Mutating a nanobody against a FeoA-like protein

The starting design is a nanobody (VHH) that lays its CDR3 loop along a strand of its target, a ferrous iron transporter FeoA-like domain-containing protein from Corynebacterium. All structures and outcomes here are computed, and none has been checked by experiment.

Target sequence: MPHSPTTFGAQSSVGPLSDAPIGSPLTVAATSAPGLTRRLAELGIRPGVTVTVIQHTSGGGRVIDTGSARYAIDHRTLTRIEVHHHD

Starting nanobody: QVQLVESGGGVVQTGDSLMLSCTVSGHISSNNFLGWFRQTPRKQREFVAAIAHDKSFVIYGNSVKGRFTVSRDNAKNMVYLRMNSLKPEDTAVYFCAVLRGIFGILAMSGGDGYWGQGTQVTVSS

Backbone model:
């Protein structure tokens, strides 16, 4: 009888950066707006990149650390950046 | 070349108010933000507040929202930080900065960032 592989579905979900907690590195999964995608990529915010939320700001914004730079991003833009969350 | 000079720091008590000023000399583009950051010896530099050139957009770090107000006087090329209800956790060196902003994204480092020398604020318990 082969050993049964156990996969519990414990993979992180994809969700918006606007929901991310402070302090945990998160991997960018996608961005959902064509003009915004190019601009974010120019800033180093593109699929596969690790980002960390380091502060919350007014209006539901966040300060994001990409390792090389920091950006304050408003809530609307954060909802269009998808990251791998740990549930 | 752009220079920023902060003033107004000092020693105050918990609950007090204090106003910081920053004079910006030199030419900066009309699409800049002016902002405030603070630094303690044991923590990374923390974003405090920023205001757009046309004053249409203001951002606060959540730890100061509702207590601090950023404003600017474009004719005098100055930016201000009014700090109310001060707490010991607000103790830091406060820096003024010129920042770039585009479409809901404000760069906090990079080629056009200019910083002052800072002014100490100390809040006694």
């Amino acid at each position: 009888m082969p050993h049964s592989p156990t996969t519990f579905g414990a993979q992180s979900s994809v969700g918006p950066l606007s929901d991310a907690p402070i302090g945990s590195p998160l991997t960018v999964a996608a961005t959902s707006a064509p003009g915004l995608t190019r601009r974010l990529a120019e800033l180093g915010i593109r699929p596969g990149v690790t980002v960390t939320v380091i502060q919350h700001t007014s209006g539901g914004g966040r300060v994001i650390d990409t390792g090389s730079a920091r950006y304050a991003i408003d809530h609307r833009t954060l909802t269009r950046i998808e990251v791998h969350h740990h549930d | 070349q752009v220079q920023l000079v902060e003033s107004g720091g000092g020693v105050v008590q918990t609950g007090d108010s204090l106003m910081l000023s920053c004079t910006v000399s030199g030419h900066i583009s009309s699409n800049n933000f002016l902002g405030w950051f603070r630094q303690t010896p044991r923590k990374q530099r923390e974003f405090v507040a920023a205001i757009a050139h046309d004053k249409s957009f203001v951002i606060y770090g959540n730890s100061v929202k509702g207590r601090f107000t950023v404003s600017r006087d474009n004719a005098k090329n100055m930016v201000y930080l009014r700090m109310n209800s001060l707490k010991p956790e607000d103790t830091a060196v406060y820096f003024c900065a010129v920042l770039r902003g585009i479409f809901g994204i404000l760069a906090m480092s990079g080629g056009d960032g200019y910083w002052g020398q800072g002014t100490q604020v100390t809040v006694s318990s």

Numbering is sequential along each chain, with no antibody scheme. Binder G104, L106 and M108 form backbone hydrogen bonds with target D74, A72 and R70, respectively. Binder I105 sits in a largely hydrophobic patch between the strand and nearby helices, made of target L40, L43, Y71, I73 and T77. Binder I102 and F103 rest against target R39, while the framework reaches target Q55 to S58, V63 and R70.

Q: How does G104S+S109N, in CDR3, compare with the start?

A: It scores below the start, which remains the working design. S104 keeps the backbone bond to target D74 and adds packing there. N109 meets target A69 and bonds to the R70 backbone, which serine only grazed. These added contacts do not explain the loss.

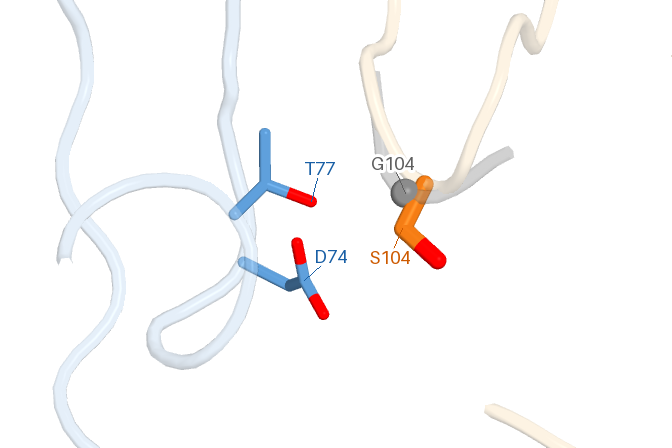
G104S beside target D74 and T77, with the old side chain gray, the new one orange and target residues blue. In every panel, a dashed line is a polar contact in that particular model; only those that persist from model to model count as bonds in the text.

Q: What does I59Q+I105L do?

A: It is predicted to weaken binding greatly. No reliable pose emerges. CDR2 residue I59 had rested on target T57 and I105 in the hydrophobic patch, so either glutamine's polarity or leucine's different branching could be responsible.

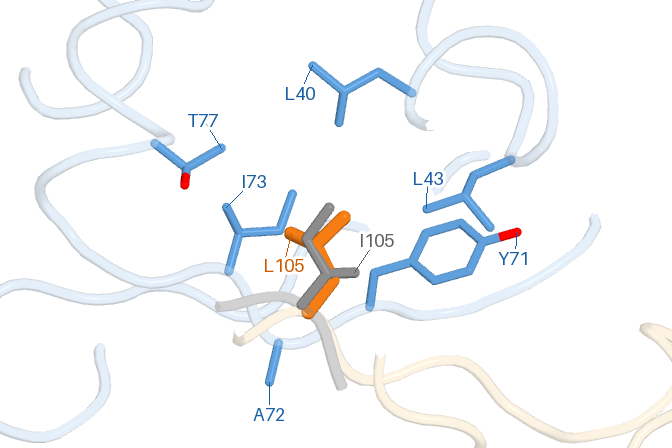
I105L with target L40, L43, Y71, I73 and T77.

Q: How does I105T+A107V fare?

A: The calculation strongly disfavors it and finds no dependable pose. Threonine would bring a hydroxyl into the hydrophobic patch, and valine might crowd target Y71, where alanine sat.

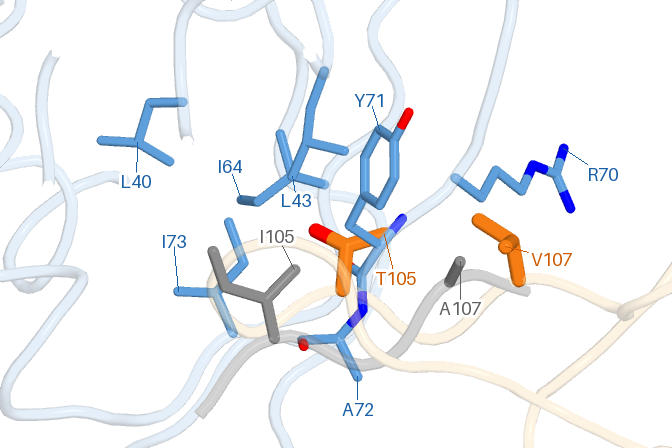
I105T+A107V laid onto the earlier pose, near target L40, L43, Y71 and I73.

Q: What follows from I59V+L106Y?

A: This mutant scores far below the working design. Y106 keeps its backbone bond to target A72 and adds packing there, but the shorter V59 only brushes target T57. Binder Q44 also loses its hydrogen bond to target R70, and these losses may outweigh the gains.

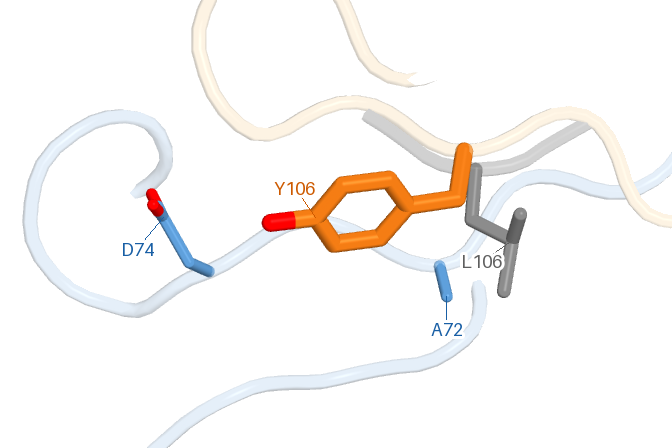
L106Y beside target A72 and D74.

Q: And I59S+L106F, at the same positions?

A: A large reduction in affinity is expected. The nanobody cannot be placed with confidence. Serine gives up the hydrophobic bulk that met target T57, though the new ring near target A72 could also contribute.

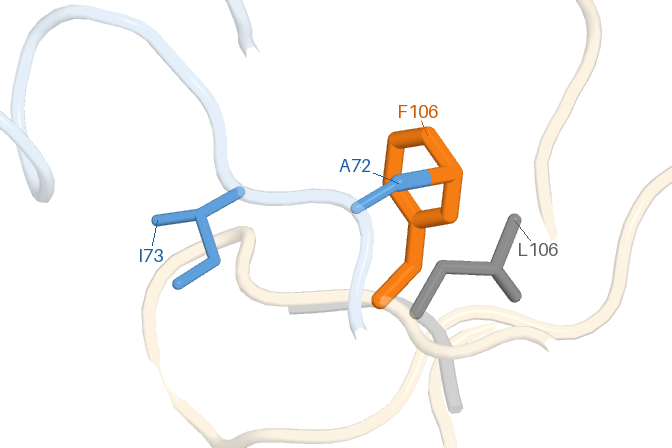
L106F beside target A72 and I73.

Q: What is the effect of I105M+S109E?

A: It is heavily disfavored by the calculation. Flexible methionine replaces a branched residue in the hydrophobic patch, and a charge appears where serine skimmed target S68 to R70. Without a trustworthy pose, the cause stays open.

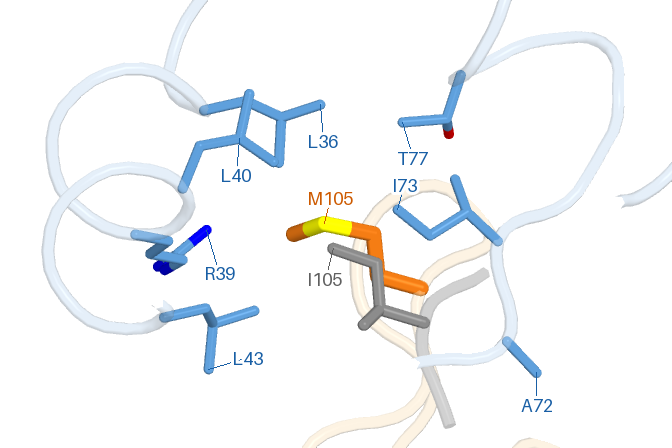
I105M among target L36, R39, L40, L43, I73 and T77.

Q: How does I105R+L106I compare?

A: Binding is predicted to weaken sharply. There is no reliable pose, but burying charged arginine beside target L40, L43 and I73 would probably be costly. The part played by I106 is unknown.

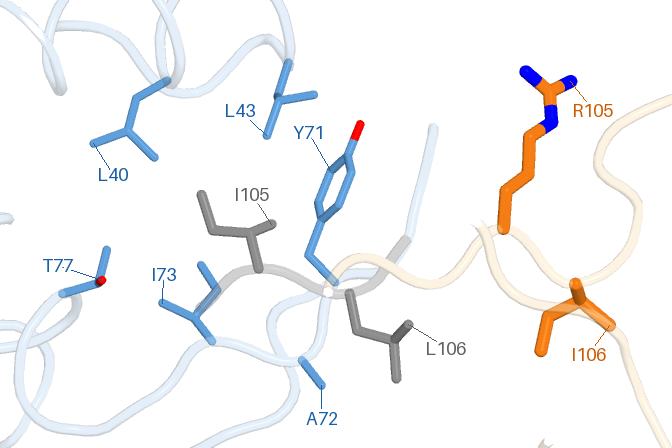
I105R+L106I laid onto the earlier pose, near target L40, L43, A72 and I73.

Q: What happens with V58I+I105Y?

A: It scores far below the working design. In CDR2, I58 grazes target S58 just as valine did. Y105 loses isoleucine's packing and merely skims target A72 and I73, suggesting that the ring does not fit the patch.

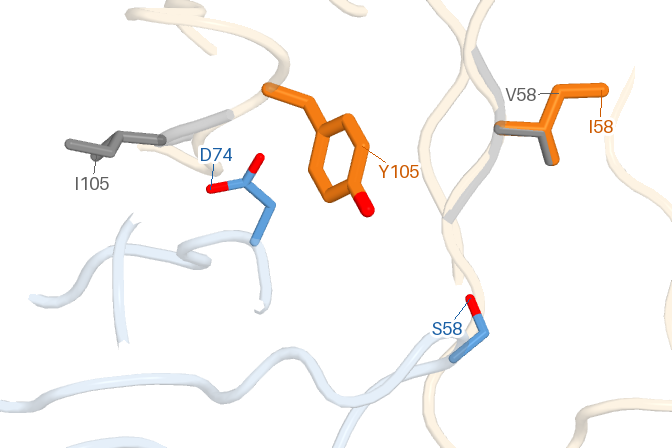
V58I+I105Y with target S58 and D74, the old binder laid onto the new pose.

Q: Where does I105V+L106M land?

A: It is expected to reduce affinity. V105 still touches target L43, Y71 and I73 but no longer reaches L40 or T77. M106 keeps the backbone bond and adds packing against target A72, apparently too little to offset the smaller valine.

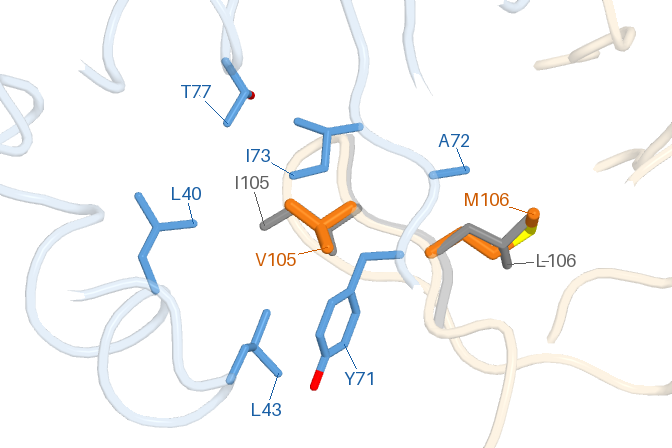
I105V+L106M with target L40, L43, Y71, A72, I73 and T77.

Q: What does A107N+S109T do?

A: The calculation favors it, and it becomes the working design. N107 stays against target Y71, and T109 rests on target A69, which serine hardly reached. The pose shifts, bringing CDR2 residue F57 onto target A72, I73 and D74, while binder Q44 loses its bond to target R70 and binder F47 lets go of target Q55 and T57. The new aromatic packing may explain the gain, but neither mutation can be credited alone.

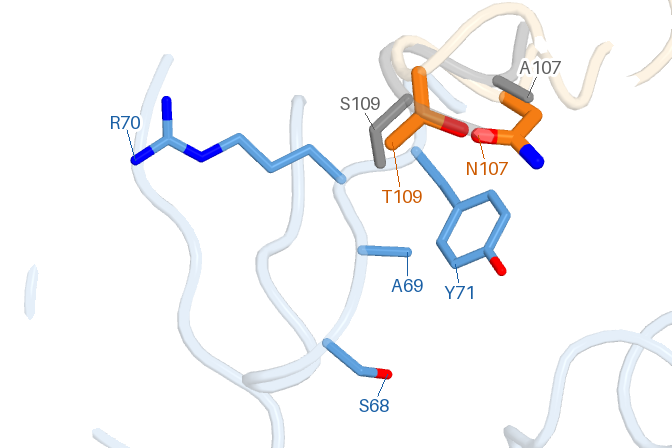
A107N+S109T beside target S68, A69, R70 and Y71.

Q: How does adding L34I+M108L turn out?

A: It scores below the new working design. Binder position 34, in CDR1, has no lasting target contact either way. L108 keeps methionine's backbone bond and its contacts with target V63 and R70 to A72. Binder F57, however, leaves target A72, I73 and D74, which may be the cost.

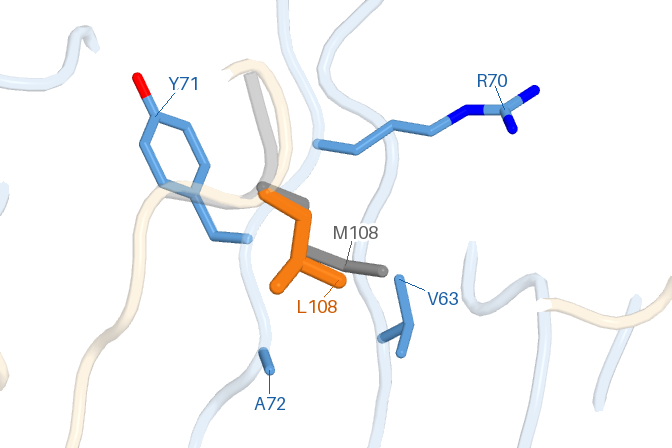
M108L with target V63, R70, Y71 and A72.

Q: What about I28V+M108L?

A: This pair is predicted to weaken binding. CDR1 position 28 makes no stable target contact, and L108 again touches what methionine did, so the contacts offer no explanation. The shared M108L is the natural suspect, although it is never tested alone.

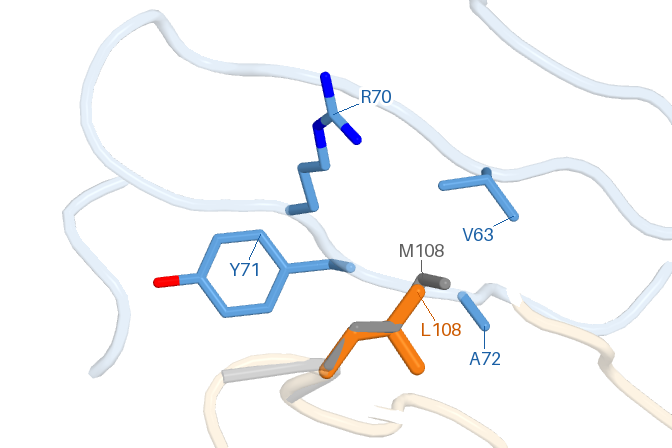
M108L beside target V63 and R70 to A72.

Q: What is the result of F57W+N107H?

A: It is disfavored by the calculation. Binder W57 keeps the packing against target A72, I73 and D74 and hydrogen bonds to target T57, which phenylalanine simply leaned on. H107 stays on target Y71. Nothing here clearly accounts for the decline.

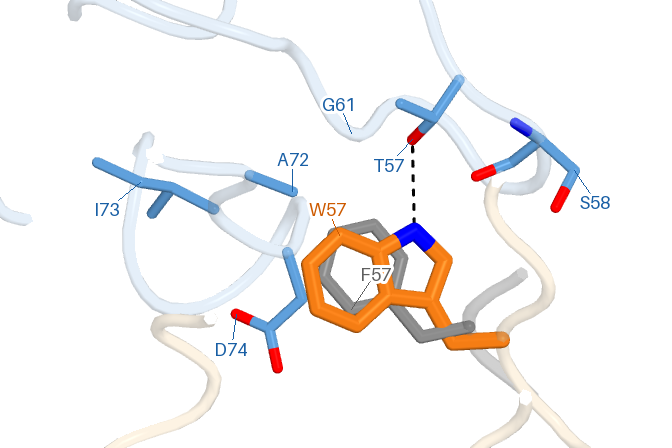
F57W with target T57, S58, G61, A72, I73 and D74.

Q: How does F57N+M108G fare?

A: It is expected to reduce affinity greatly. No dependable pose remains, plausibly because large hydrophobic side chains vanish from both ends of the target strand running from R70 to D74. Glycine may also loosen CDR3.

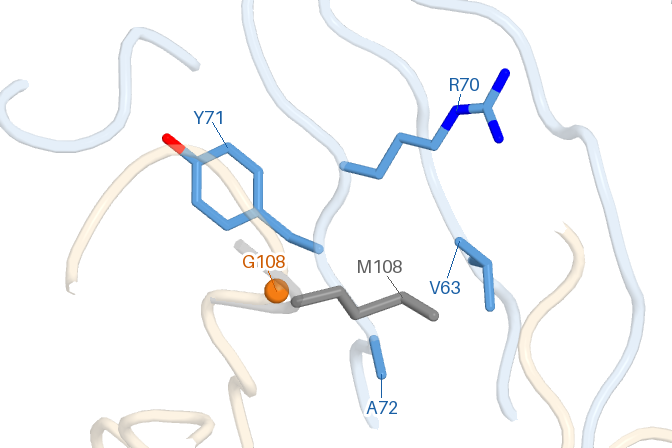
M108G with target V63, R70, Y71 and A72.

Q: What comes of R100S+D112G, in CDR3?

A: It scores far below the working design. S100 removes a positive charge near target R39, but binder F103 loses its hold on target G35, L36 and R39. Position 112 has no steady contact before or after, so an indirect change in loop shape is possible.

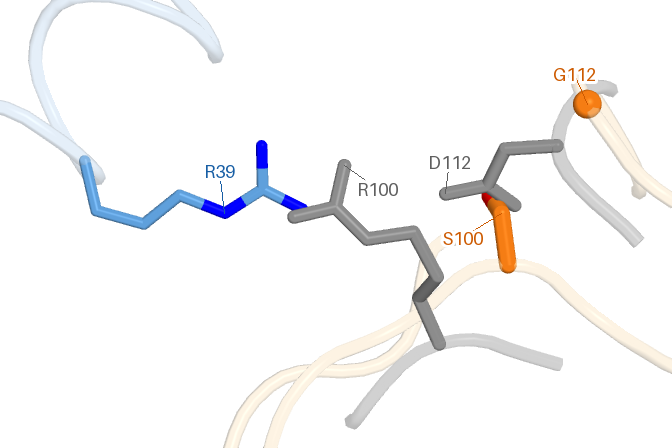
R100S+D112G with target R39.

Q: How does I59V+G104S compare?

A: The calculation strongly disfavors it. Binder I59 now rests on target A72, and valine scarcely reaches it. S104 keeps its backbone bond and adds contact with target D74. Lost packing at 59 or lost glycine flexibility at 104 could each matter.

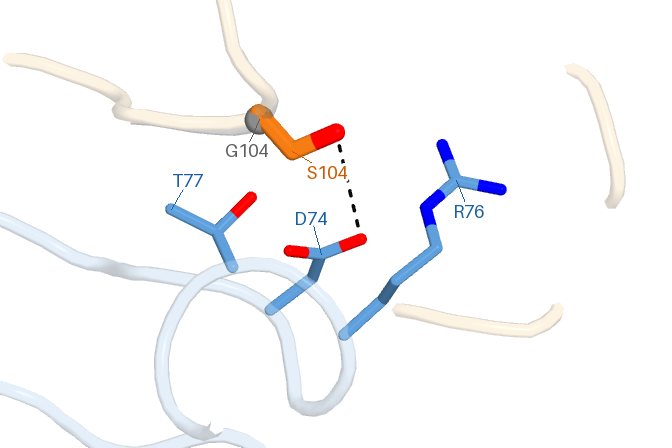
G104S beside target D74, R76 and T77.

Q: What does R100E+I102V do?

A: It is predicted to strengthen binding, and both mutations are kept. Glutamate replaces a like charge near target R39 with an opposite one, though it makes only glancing contact. V102 gives up isoleucine's faint touch on R39, and binder I105 loses target L40. Better charge matching is a plausible reason, but R100E is not isolated, and removing the positive charge did not suffice in R100S+D112G.

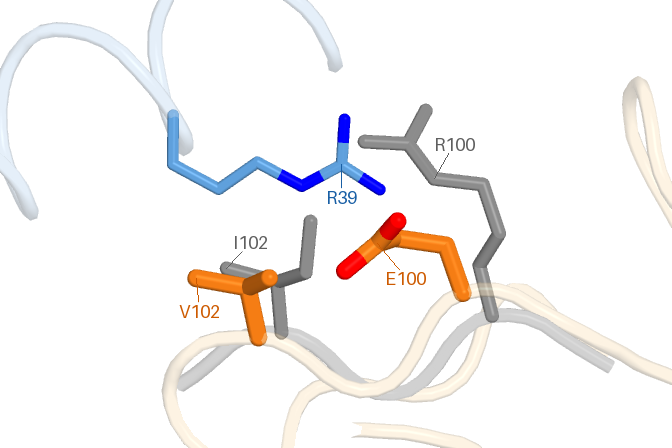
R100E+I102V with target R39.

The best design overall carries R100E+I102V+A107N+S109T. It scores far above the start, and its interface is predicted with confidence.

Final nanobody: QVQLVESGGGVVQTGDSLMLSCTVSGHISSNNFLGWFRQTPRKQREFVAAIAHDKSFVIYGNSVKGRFTVSRDNAKNMVYLRMNSLKPEDTAVYFCAVLEGVFGILNMTGGDGYWGQGTQVTVSS

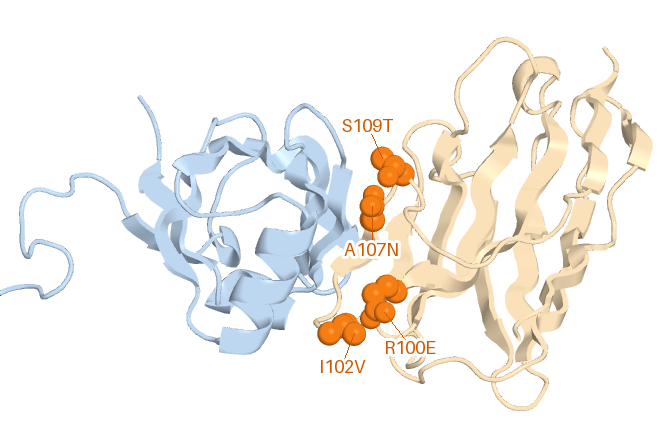
The whole final complex, with the target pale blue, the binder pale orange and side chains that differ from the start as orange spheres.

The predictions favor a CDR3 that pairs with the target's R70 to D74 strand through the backbones of binder G104, L106 and M108, with hydrophobic side chains around that pairing. Binder I105 meets target Y71, I73 and T77, M108 covers target V63, R70 and A72, and F103 lies on the target helix at G35, L36 and R39. From CDR2, aromatic F57 and aliphatic I59 close over target A72. At the edges, the favored binder has modest polar residues at 107 and 109, and glutamate at 100 near target R39, together with valine at 102.

Because mutations always come in pairs, advice on single positions is an inference. The clearest warning concerns binder I105, where every mutant with a smaller, polar, charged, aromatic or differently shaped replacement is disfavored. The predictions also argue against a shorter or polar residue at binder position 59, serine at 104, and replacing F57, L106 or M108, even when the substitute keeps or adds contacts.